# Editing a minibinder against a Rhizoctonia solani putative transmembrane protein

The target is a putative transmembrane protein from Rhizoctonia solani, possibly a single domain of it.

Target sequence: MRSDLFASVFLFYLTSLVAGAPAASPKFKHLLTGTIITSPSETTSFIVNPYGHRLTAAGYVGGNWTLAETGEKIADVYPNVGGDSGVQDTTGVLHVDTRMTWKLDDGSYVWMHALGQGVAYQSDDLYIELETDSKKYSWLNNKYFIGLGAFNGAIWTIQLFGKA

Starting binder sequence: MELDKEYEVEIEIKGEKVKVPFIAKSAFEKIRFTHKGKKYLLVLNVINEAGALFDEKYEPVEIKNLKLKKLS

The two are predicted to dock like this:
Amino acid sequence: MRSDLFASVFLFYLTSLVAGAPAASPKFKHLLTGTIITSPSETTSFIVNPYGHRLTAAGYVGGNWTLAETGEKIADVYPNVGGDSGVQDTTGVLHVDTRMTWKLDDGSYVWMHALGQGVAYQSDDLYIELETDSKKYSWLNNKYFIGLGAFNGAIWTIQLFGKA
Amino acid sequence: MELDKEYEVEIEIKGEKVKVPFIAKSAFEKIRFTHKGKKYLLVLNVINEAGALFDEKYEPVEIKNLKLKKLS
Repeated sequence: MRSDLFASVFLFYLTSLVAGAPAASPKFKHLLTGTIITSPSETTSFIVNPYGHRLTAAGYVGGNWTLAETGEKIADVYPNVGGDSGVQDTTGVLHVDTRMTWKLDDGSYVWMHALGQGVAYQSDDLYIELETDSKKYSWLNNKYFIGLGAFNGAIWTIQLFGKA
Repeated sequence: MELDKEYEVEIEIKGEKVKVPFIAKSAFEKIRFTHKGKKYLLVLNVINEAGALFDEKYEPVEIKNLKLKKLS
């Protein structure tokens, strides 16, 4: 009886000392909204295999990026350069792997690469990398971005969030 | 979704129902059809009943109520 009590108290101490508070969830701020005009893909599944269907020709033919706070357009989607080469697996999940070039209002370019998961022509969740040599928009560099995408037919809208 | 089976996609274009049969060869299909003398291209996610519609100039066309039905 006394040894059981000591064991219980000792175990409680050990769990208290080892257990730390979990980290708080990261905070994100809505920075940009993308509106992307997707192409009518000539073939949306070029490679059919046992684990899924690879996209190899889905592309972007227009659209823009705007500041979330003001609605000001800061970039056009550079047409016919980027696209999605992701895979839709056998459960119907699209594993997004997309690239896009933006032309900023100062004449500079943005390189965009996004990875994520979603449902083609419905919605997706993204991790987004951006890179630019723009002086005006240098804040796009070295920042952790996520995105929430939604489709309305051929129009892909991305809410882009940066870590606060 | 079953490959090599006949399906019908139903979409609504400007309040009008359009039904187009096709044979599903892939999770994504490109379906060309004519409705009221106009040519369309539907890019269809067969698995999830979603898609995008384009006219003959490849301009987006609004669609509503996209539904799939297996015919066989």

All structures and binding outcomes here come from a structure prediction model, not from experiment.

## Strands and loops facing target Y121 and Q122

Round 1 makes the binder edit A50I, which is predicted to diminish binding. A50 sits on the binder's fifth strand, against target Y121 and Q122. With isoleucine the model cannot place the binder reliably, so there are no new contacts to read, but a branched side chain may be too bulky here.

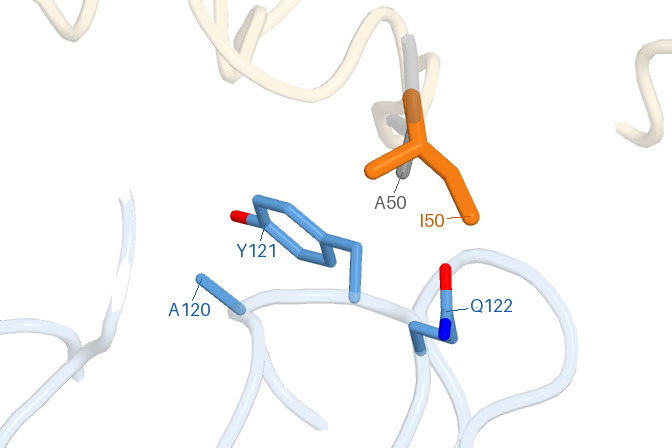
A50I beside target A120, Y121 and Q122, with the old side chain gray, the new one orange and target residues blue. The close-ups each come from a single predicted structure, whose polar contacts are dashed; the text counts only contacts that most of the models share.

Round 2 tries S26Q/N45F/N48D/F54G on the starting design, and predicted affinity is far lower. In the original, binder N45 hydrogen-bonds to target Q88 and the A120 backbone, N48 meets target V119 and Q122, F54 covers target S39, P40 and A154, and S26 grazes target H53. The variant has no dependable binding mode. It gives up a polar side chain at 45 and a ring at 54 together, so no single edit can be blamed.

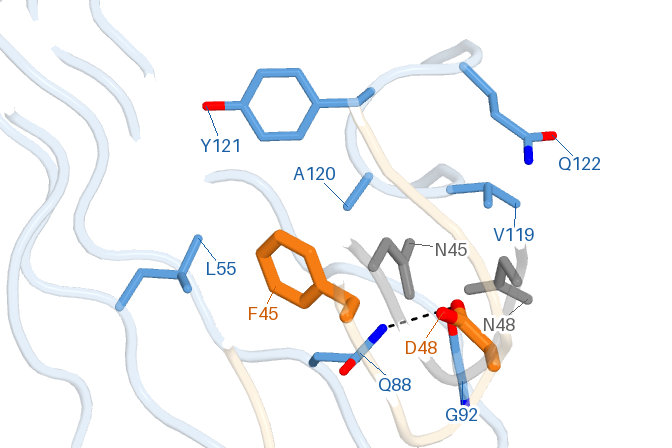
N45F and N48D near target Q88, V119, A120 and Q122.

In round 3, N45F/E49A/G51R/A52F is predicted to bind far worse, and its placement is uncertain. Binder E49 and G51 only skim the target, but A52 nestles against target Y121, G153 and A154. A ring there could push the binder's strand away, while phenylalanine at 45 cannot make asparagine's hydrogen bonds.

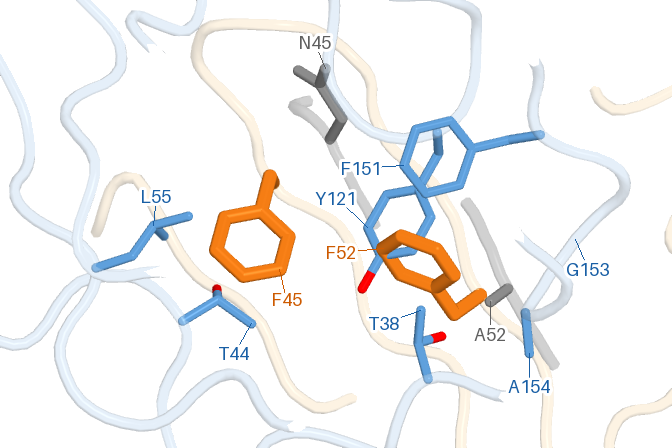
A52F and N45F, laid onto the earlier design's pose, near target L55, Y121, G153 and A154.

Round 4 brings L41A/F54L, for which predicted affinity is much lower. Binder L41 brushes target P40 from the fourth strand, and F54 lies against the same proline. Aromatic rings pair well with proline, and shrinking both side chains probably leaves this patch poorly covered, though the model gives no firm arrangement to check.

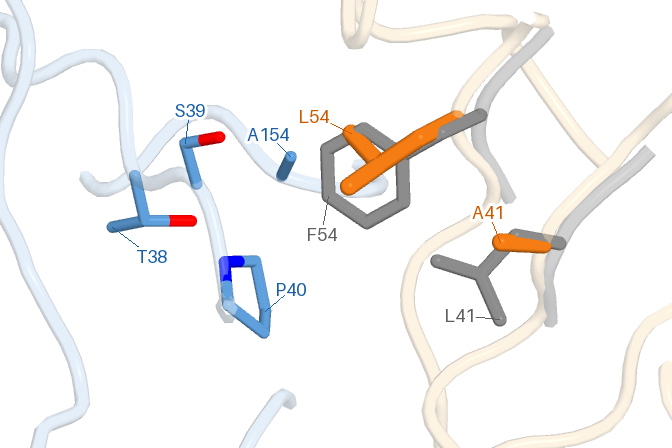
F54L and L41A around target T38, S39, P40 and A154.

N48F, in round 5, is predicted to bind worse. N48 is in a binder loop, touching target V119 and hydrogen-bonding to Q122 through its own backbone. Phenylalanine leaves the complex ill-defined, perhaps because the loop cannot house a ring and still lie close to the target.

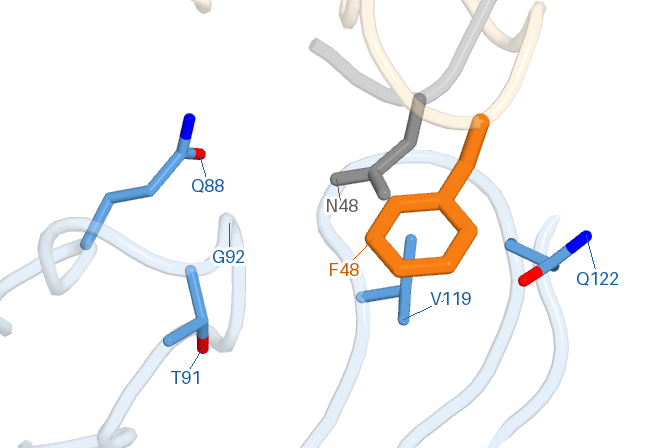
N48F among target Q88, G92, V119 and Q122.

Round 6 pairs G51H/A52P and is predicted to diminish binding sharply. Both binder positions face target Y121 and G153, and the variant finds no convincing fit. Histidine adds bulk where there was no side chain, and proline removes a backbone NH from a strand; either could be responsible.

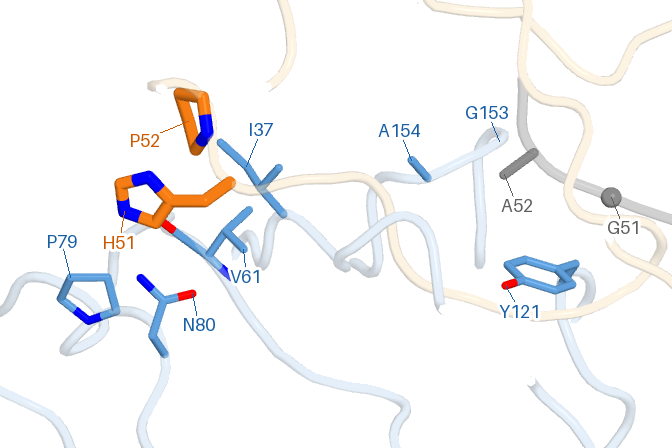
G51H and A52P, laid onto the earlier design's pose, near target Y121, G153 and A154.

With F28I/A52V in round 7, predicted affinity is again far lower. F28, on the binder's third strand, rests against target Q88 and A120. Isoleucine may lack the reach of that ring, and valine may crowd the close fit at 52, but the modelled complex is too uncertain to separate the two.

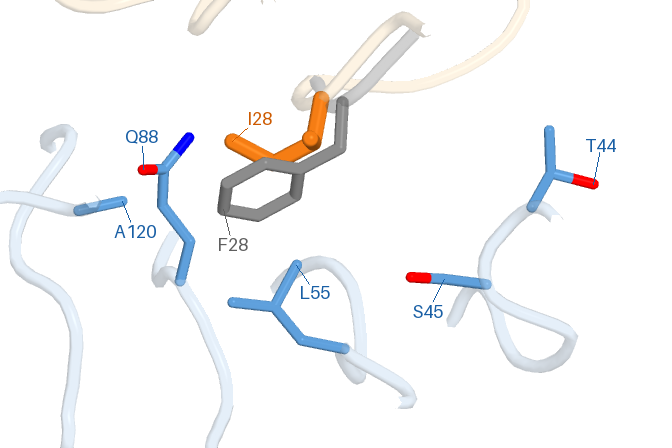
F28I near target T44, L55, Q88 and A120.

## Around target H53, Q88 and Y121

Round 8 tests A27I, which leaves predicted binding about the same. In this binder loop, A27 touches target H53 and hydrogen-bonds to it through the backbone. Isoleucine keeps the touch and reaches target Q88, but that hydrogen bond is absent, while binder N48 gains one to the target G92 backbone. The gains and loss seem to cancel, and the edit is not kept.

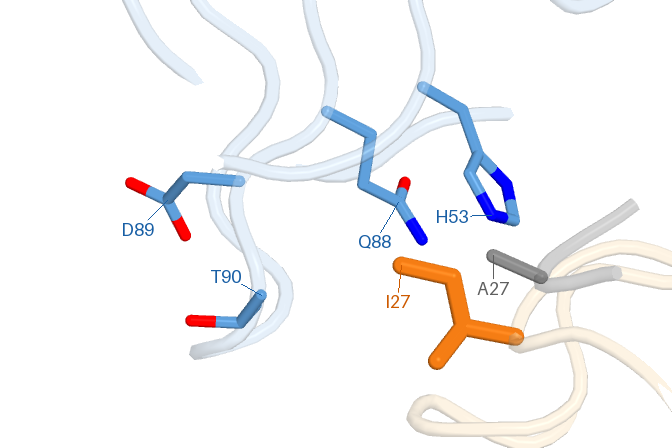
A27I beside target H53, Q88, D89 and T90.

V43E, in round 9, is predicted to bind worse. V43 extends from the binder's fourth strand to target Y121. Glutamate would put a charge against that ring, where shedding water is likely costly, and the binder no longer docks in a well-defined way.

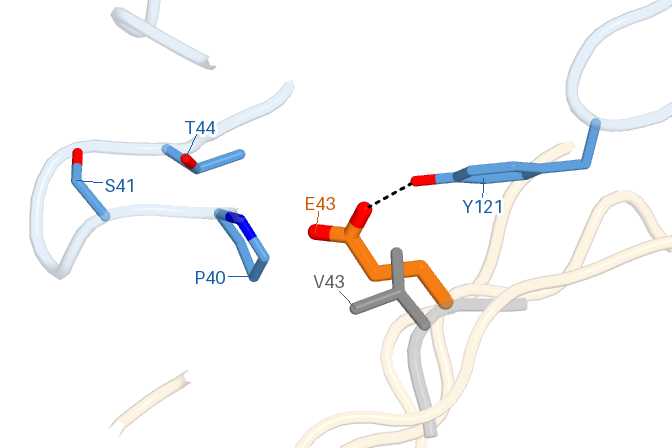
V43E near target P40, S41, T44 and Y121.

Round 10 changes only N45L, and predicted affinity is far lower, with no trustworthy model of the complex. Leucine is close to asparagine in size but cannot hydrogen-bond to target Q88 or the A120 backbone. That suggests this binder position needs a polar group, not just something to fill the space.

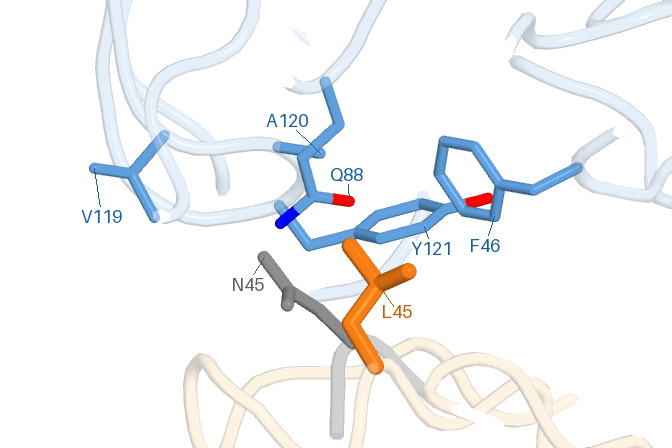
N45L among target F46, Q88, A120 and Y121.

In round 11, A27K is predicted to diminish binding. The binder's approach to target H53 gives way to an uncertain placement. Since isoleucine is tolerated here, lysine's charge or length is a likelier cause than added bulk as such.

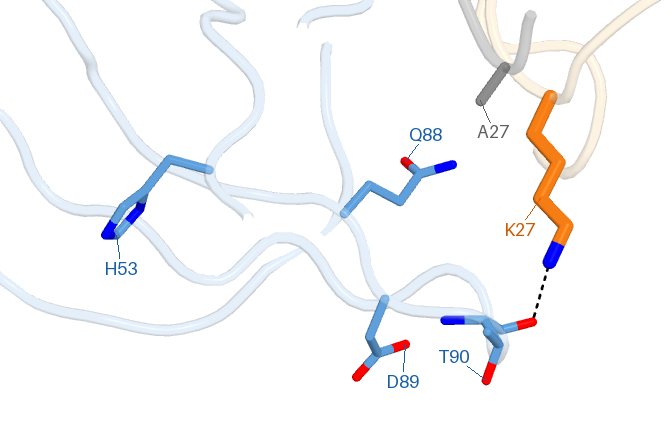
A27K beside target H53, Q88, D89 and T90.

Round 12 combines E29Y/V43E/N45Y/Y58F and is predicted to bind far worse. Binder E29 has no lasting contact, and Y58 only grazes target P40 and E42. The variant has no settled position on the target, plausibly because it repeats the unfavorable V43E and displaces the asparagine at 45. The starting sequence remains the best design so far.

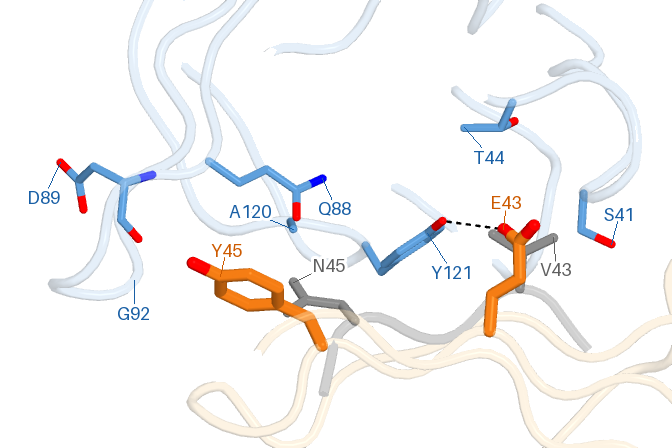
N45Y and V43E near target T44, Q88, A120 and Y121.

## The target's P40 and F46 patches

Round 13 introduces I47M/F54Y, which is predicted to boost binding. Binder Y54 keeps the ring contacts with target S39, P40 and A154, and now hydrogen-bonds to both the side chain and backbone of target T38. In the binder loop, M47 retains isoleucine's contact with target G92 and also reaches Q88. Tyrosine seems suited to a nonpolar patch with a polar rim, although the flexible methionine may contribute too. Both edits are carried forward.

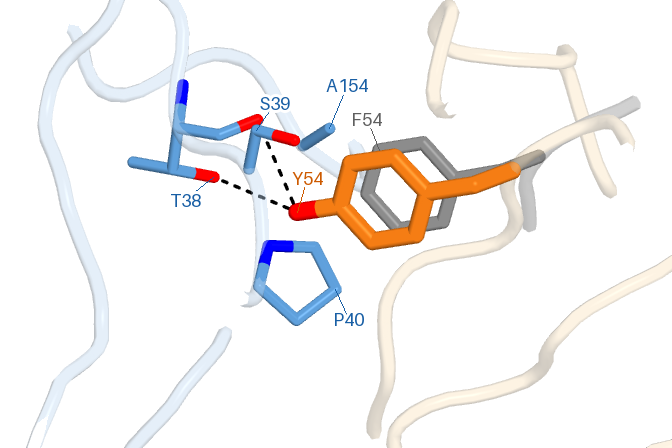
F54Y against target T38, S39, P40 and A154.

Round 14 adds F28W/E29V/K36N/V43A, and predicted affinity is higher. In the current complex, binder F28 contacts target F46, Q88 and A120. Tryptophan extends this to H53, L55 and L94 and hydrogen-bonds to the H53 backbone, so its larger ring and NH both find partners. Binder A43 largely withdraws from target P40 and Y121, V29 just brushes target F46, and position 36 still makes no steady contact.

Nearby, binder N45 settles against target A120 and Y121 and cedes its hydrogen bond with the A120 backbone to binder N48. N48 loses its bond to target Q122, and binder L41 eases off target P40. W28 is the most plausible source of the gain, but it is not tested alone. All four edits enter the best design so far.

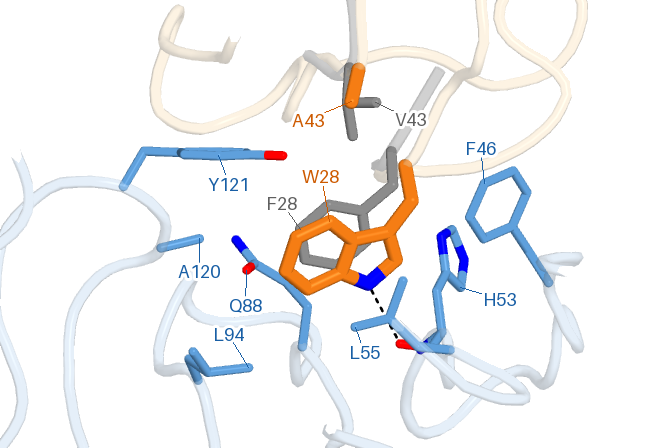
F28W and V43A with target F46, H53, L55, Q88, L94, A120 and Y121.

## Target A120 to Q122 and their neighbors

In round 15, K25D/A50F is predicted to bind worse. Binder position 25 only skims target V48 with either residue. F50 adds target Q122 to alanine's contact with Y121, and binder R32 forms a salt bridge with target E42, so the contacts do not explain the decline. Together with A50I, it hints that position 50 dislikes bulk, though the charge reversal at 25 could also matter.

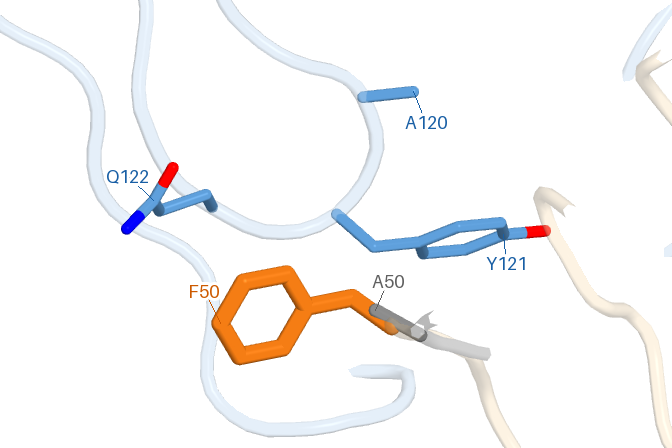
A50F beside target A120, Y121 and Q122.

Round 16 makes the single edit N48S, and the binder is predicted to bind better. Serine keeps the hydrogen bond to the target A120 backbone, trades contact with V119 for A120, and regains the bond from its own backbone to target Q122. Elsewhere, binder A27 reaches target Q88, binder R32 pairs with target E42, and binder M47 shifts from target G92 to T90. A shorter polar side chain probably lets the loop sit closer, which also fits the result for phenylalanine. S48 is carried forward.

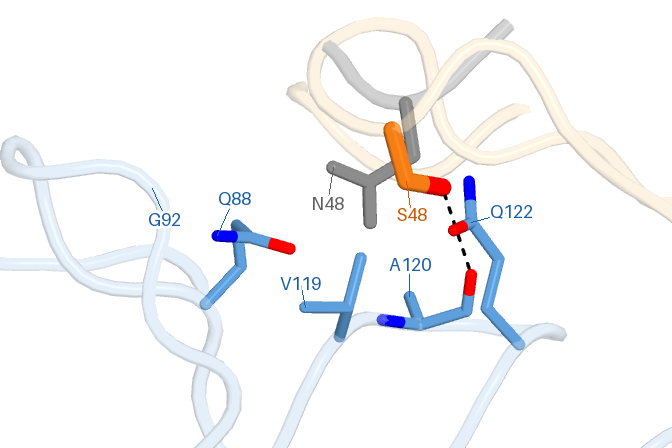
N48S near target Q88, V119, A120 and Q122.

A52G, in round 17, is predicted to diminish binding. Without its methyl group, this binder position scarcely reaches target Y121, G153 and A154. Binder N45 loses contact with target Y121 and binder K30 loosens against target T44, although M47 regains target G92. Alanine appears to fill a shallow space that glycine leaves empty, and glycine may also make the strand less stable.

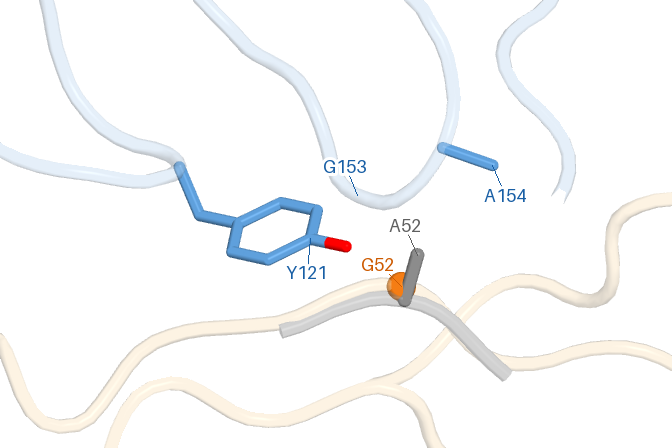
A52G facing target Y121, G153 and A154.

Round 18 applies A27G/W28F/A43K/N45D, and predicted affinity is far lower. Binder G27 loses the hydrogen bond to target H53 and the contact with Q88. F28 holds only target F46 and Y121, giving up tryptophan's wider footprint and its bond to the H53 backbone. Binder L3 and K30 lose packing as well.

Binder K43 does reach target P40 and hydrogen-bond to the S39 backbone, and D45 keeps asparagine's contacts, though both bring charge into the interface. The retreat from the target's H53 region is a likely cause, but the edits cannot be separated, and none is kept.

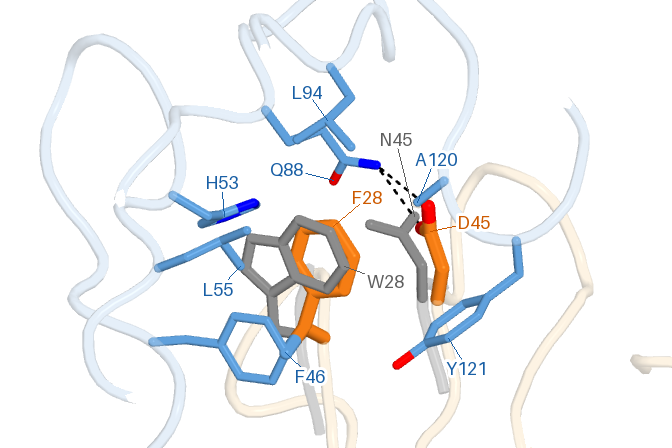
W28F and N45D with target F46, H53, L55, Q88, A120 and Y121.

## What the target asks of a binder

The best design overall comes from round 16. It carries F28W/E29V/K36N/V43A/I47M/N48S/F54Y, has a confidently modelled interface, and is predicted to bind far better than the start.

Final binder sequence: MELDKEYEVEIEIKGEKVKVPFIAKSAWVKIRFTHNGKKYLLALNVMSEAGALYDEKYEPVEIKNLKLKKLS

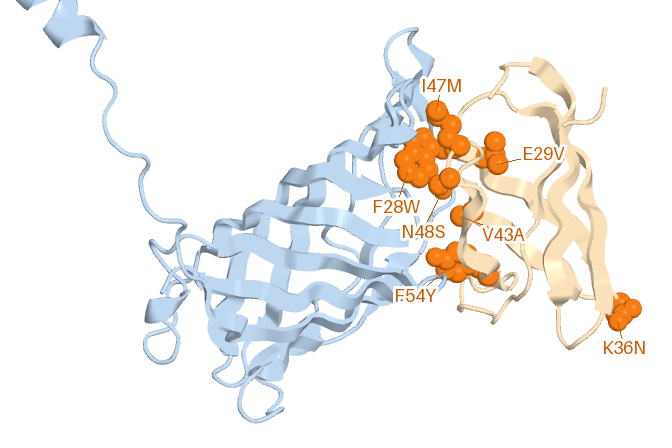
The whole final complex, with the target pale blue, the binder pale orange and side chains that differ from the start as orange spheres.

The predictions favor two aromatic anchors that also hydrogen-bond, although each arrives alongside other edits. Binder W28 spans target F46, H53, L55, Q88, L94, A120 and Y121, while binder Y54 covers target P40 and bonds to T38. Between them, the modelled interface prefers compact polar residues: asparagine at 45 for target Q88, and serine at 48 for target A120 and Q122. Alanine suits 50 and 52, where the binder's strand runs close to target Y121. Support comes from binder A27 at target H53, M47 at target Q88 and T90, and K30, R32 and Y58 along the target loop around E42.

The predictions argue against hydrophobic replacements at 45, a large ring at 48, lysine at 27, glutamate at 43 and glycine at 52. They also disfavor bulk at 50 and, on evidence from combined edits only, larger residues at 52 or the loss of a ring at 28 or 54.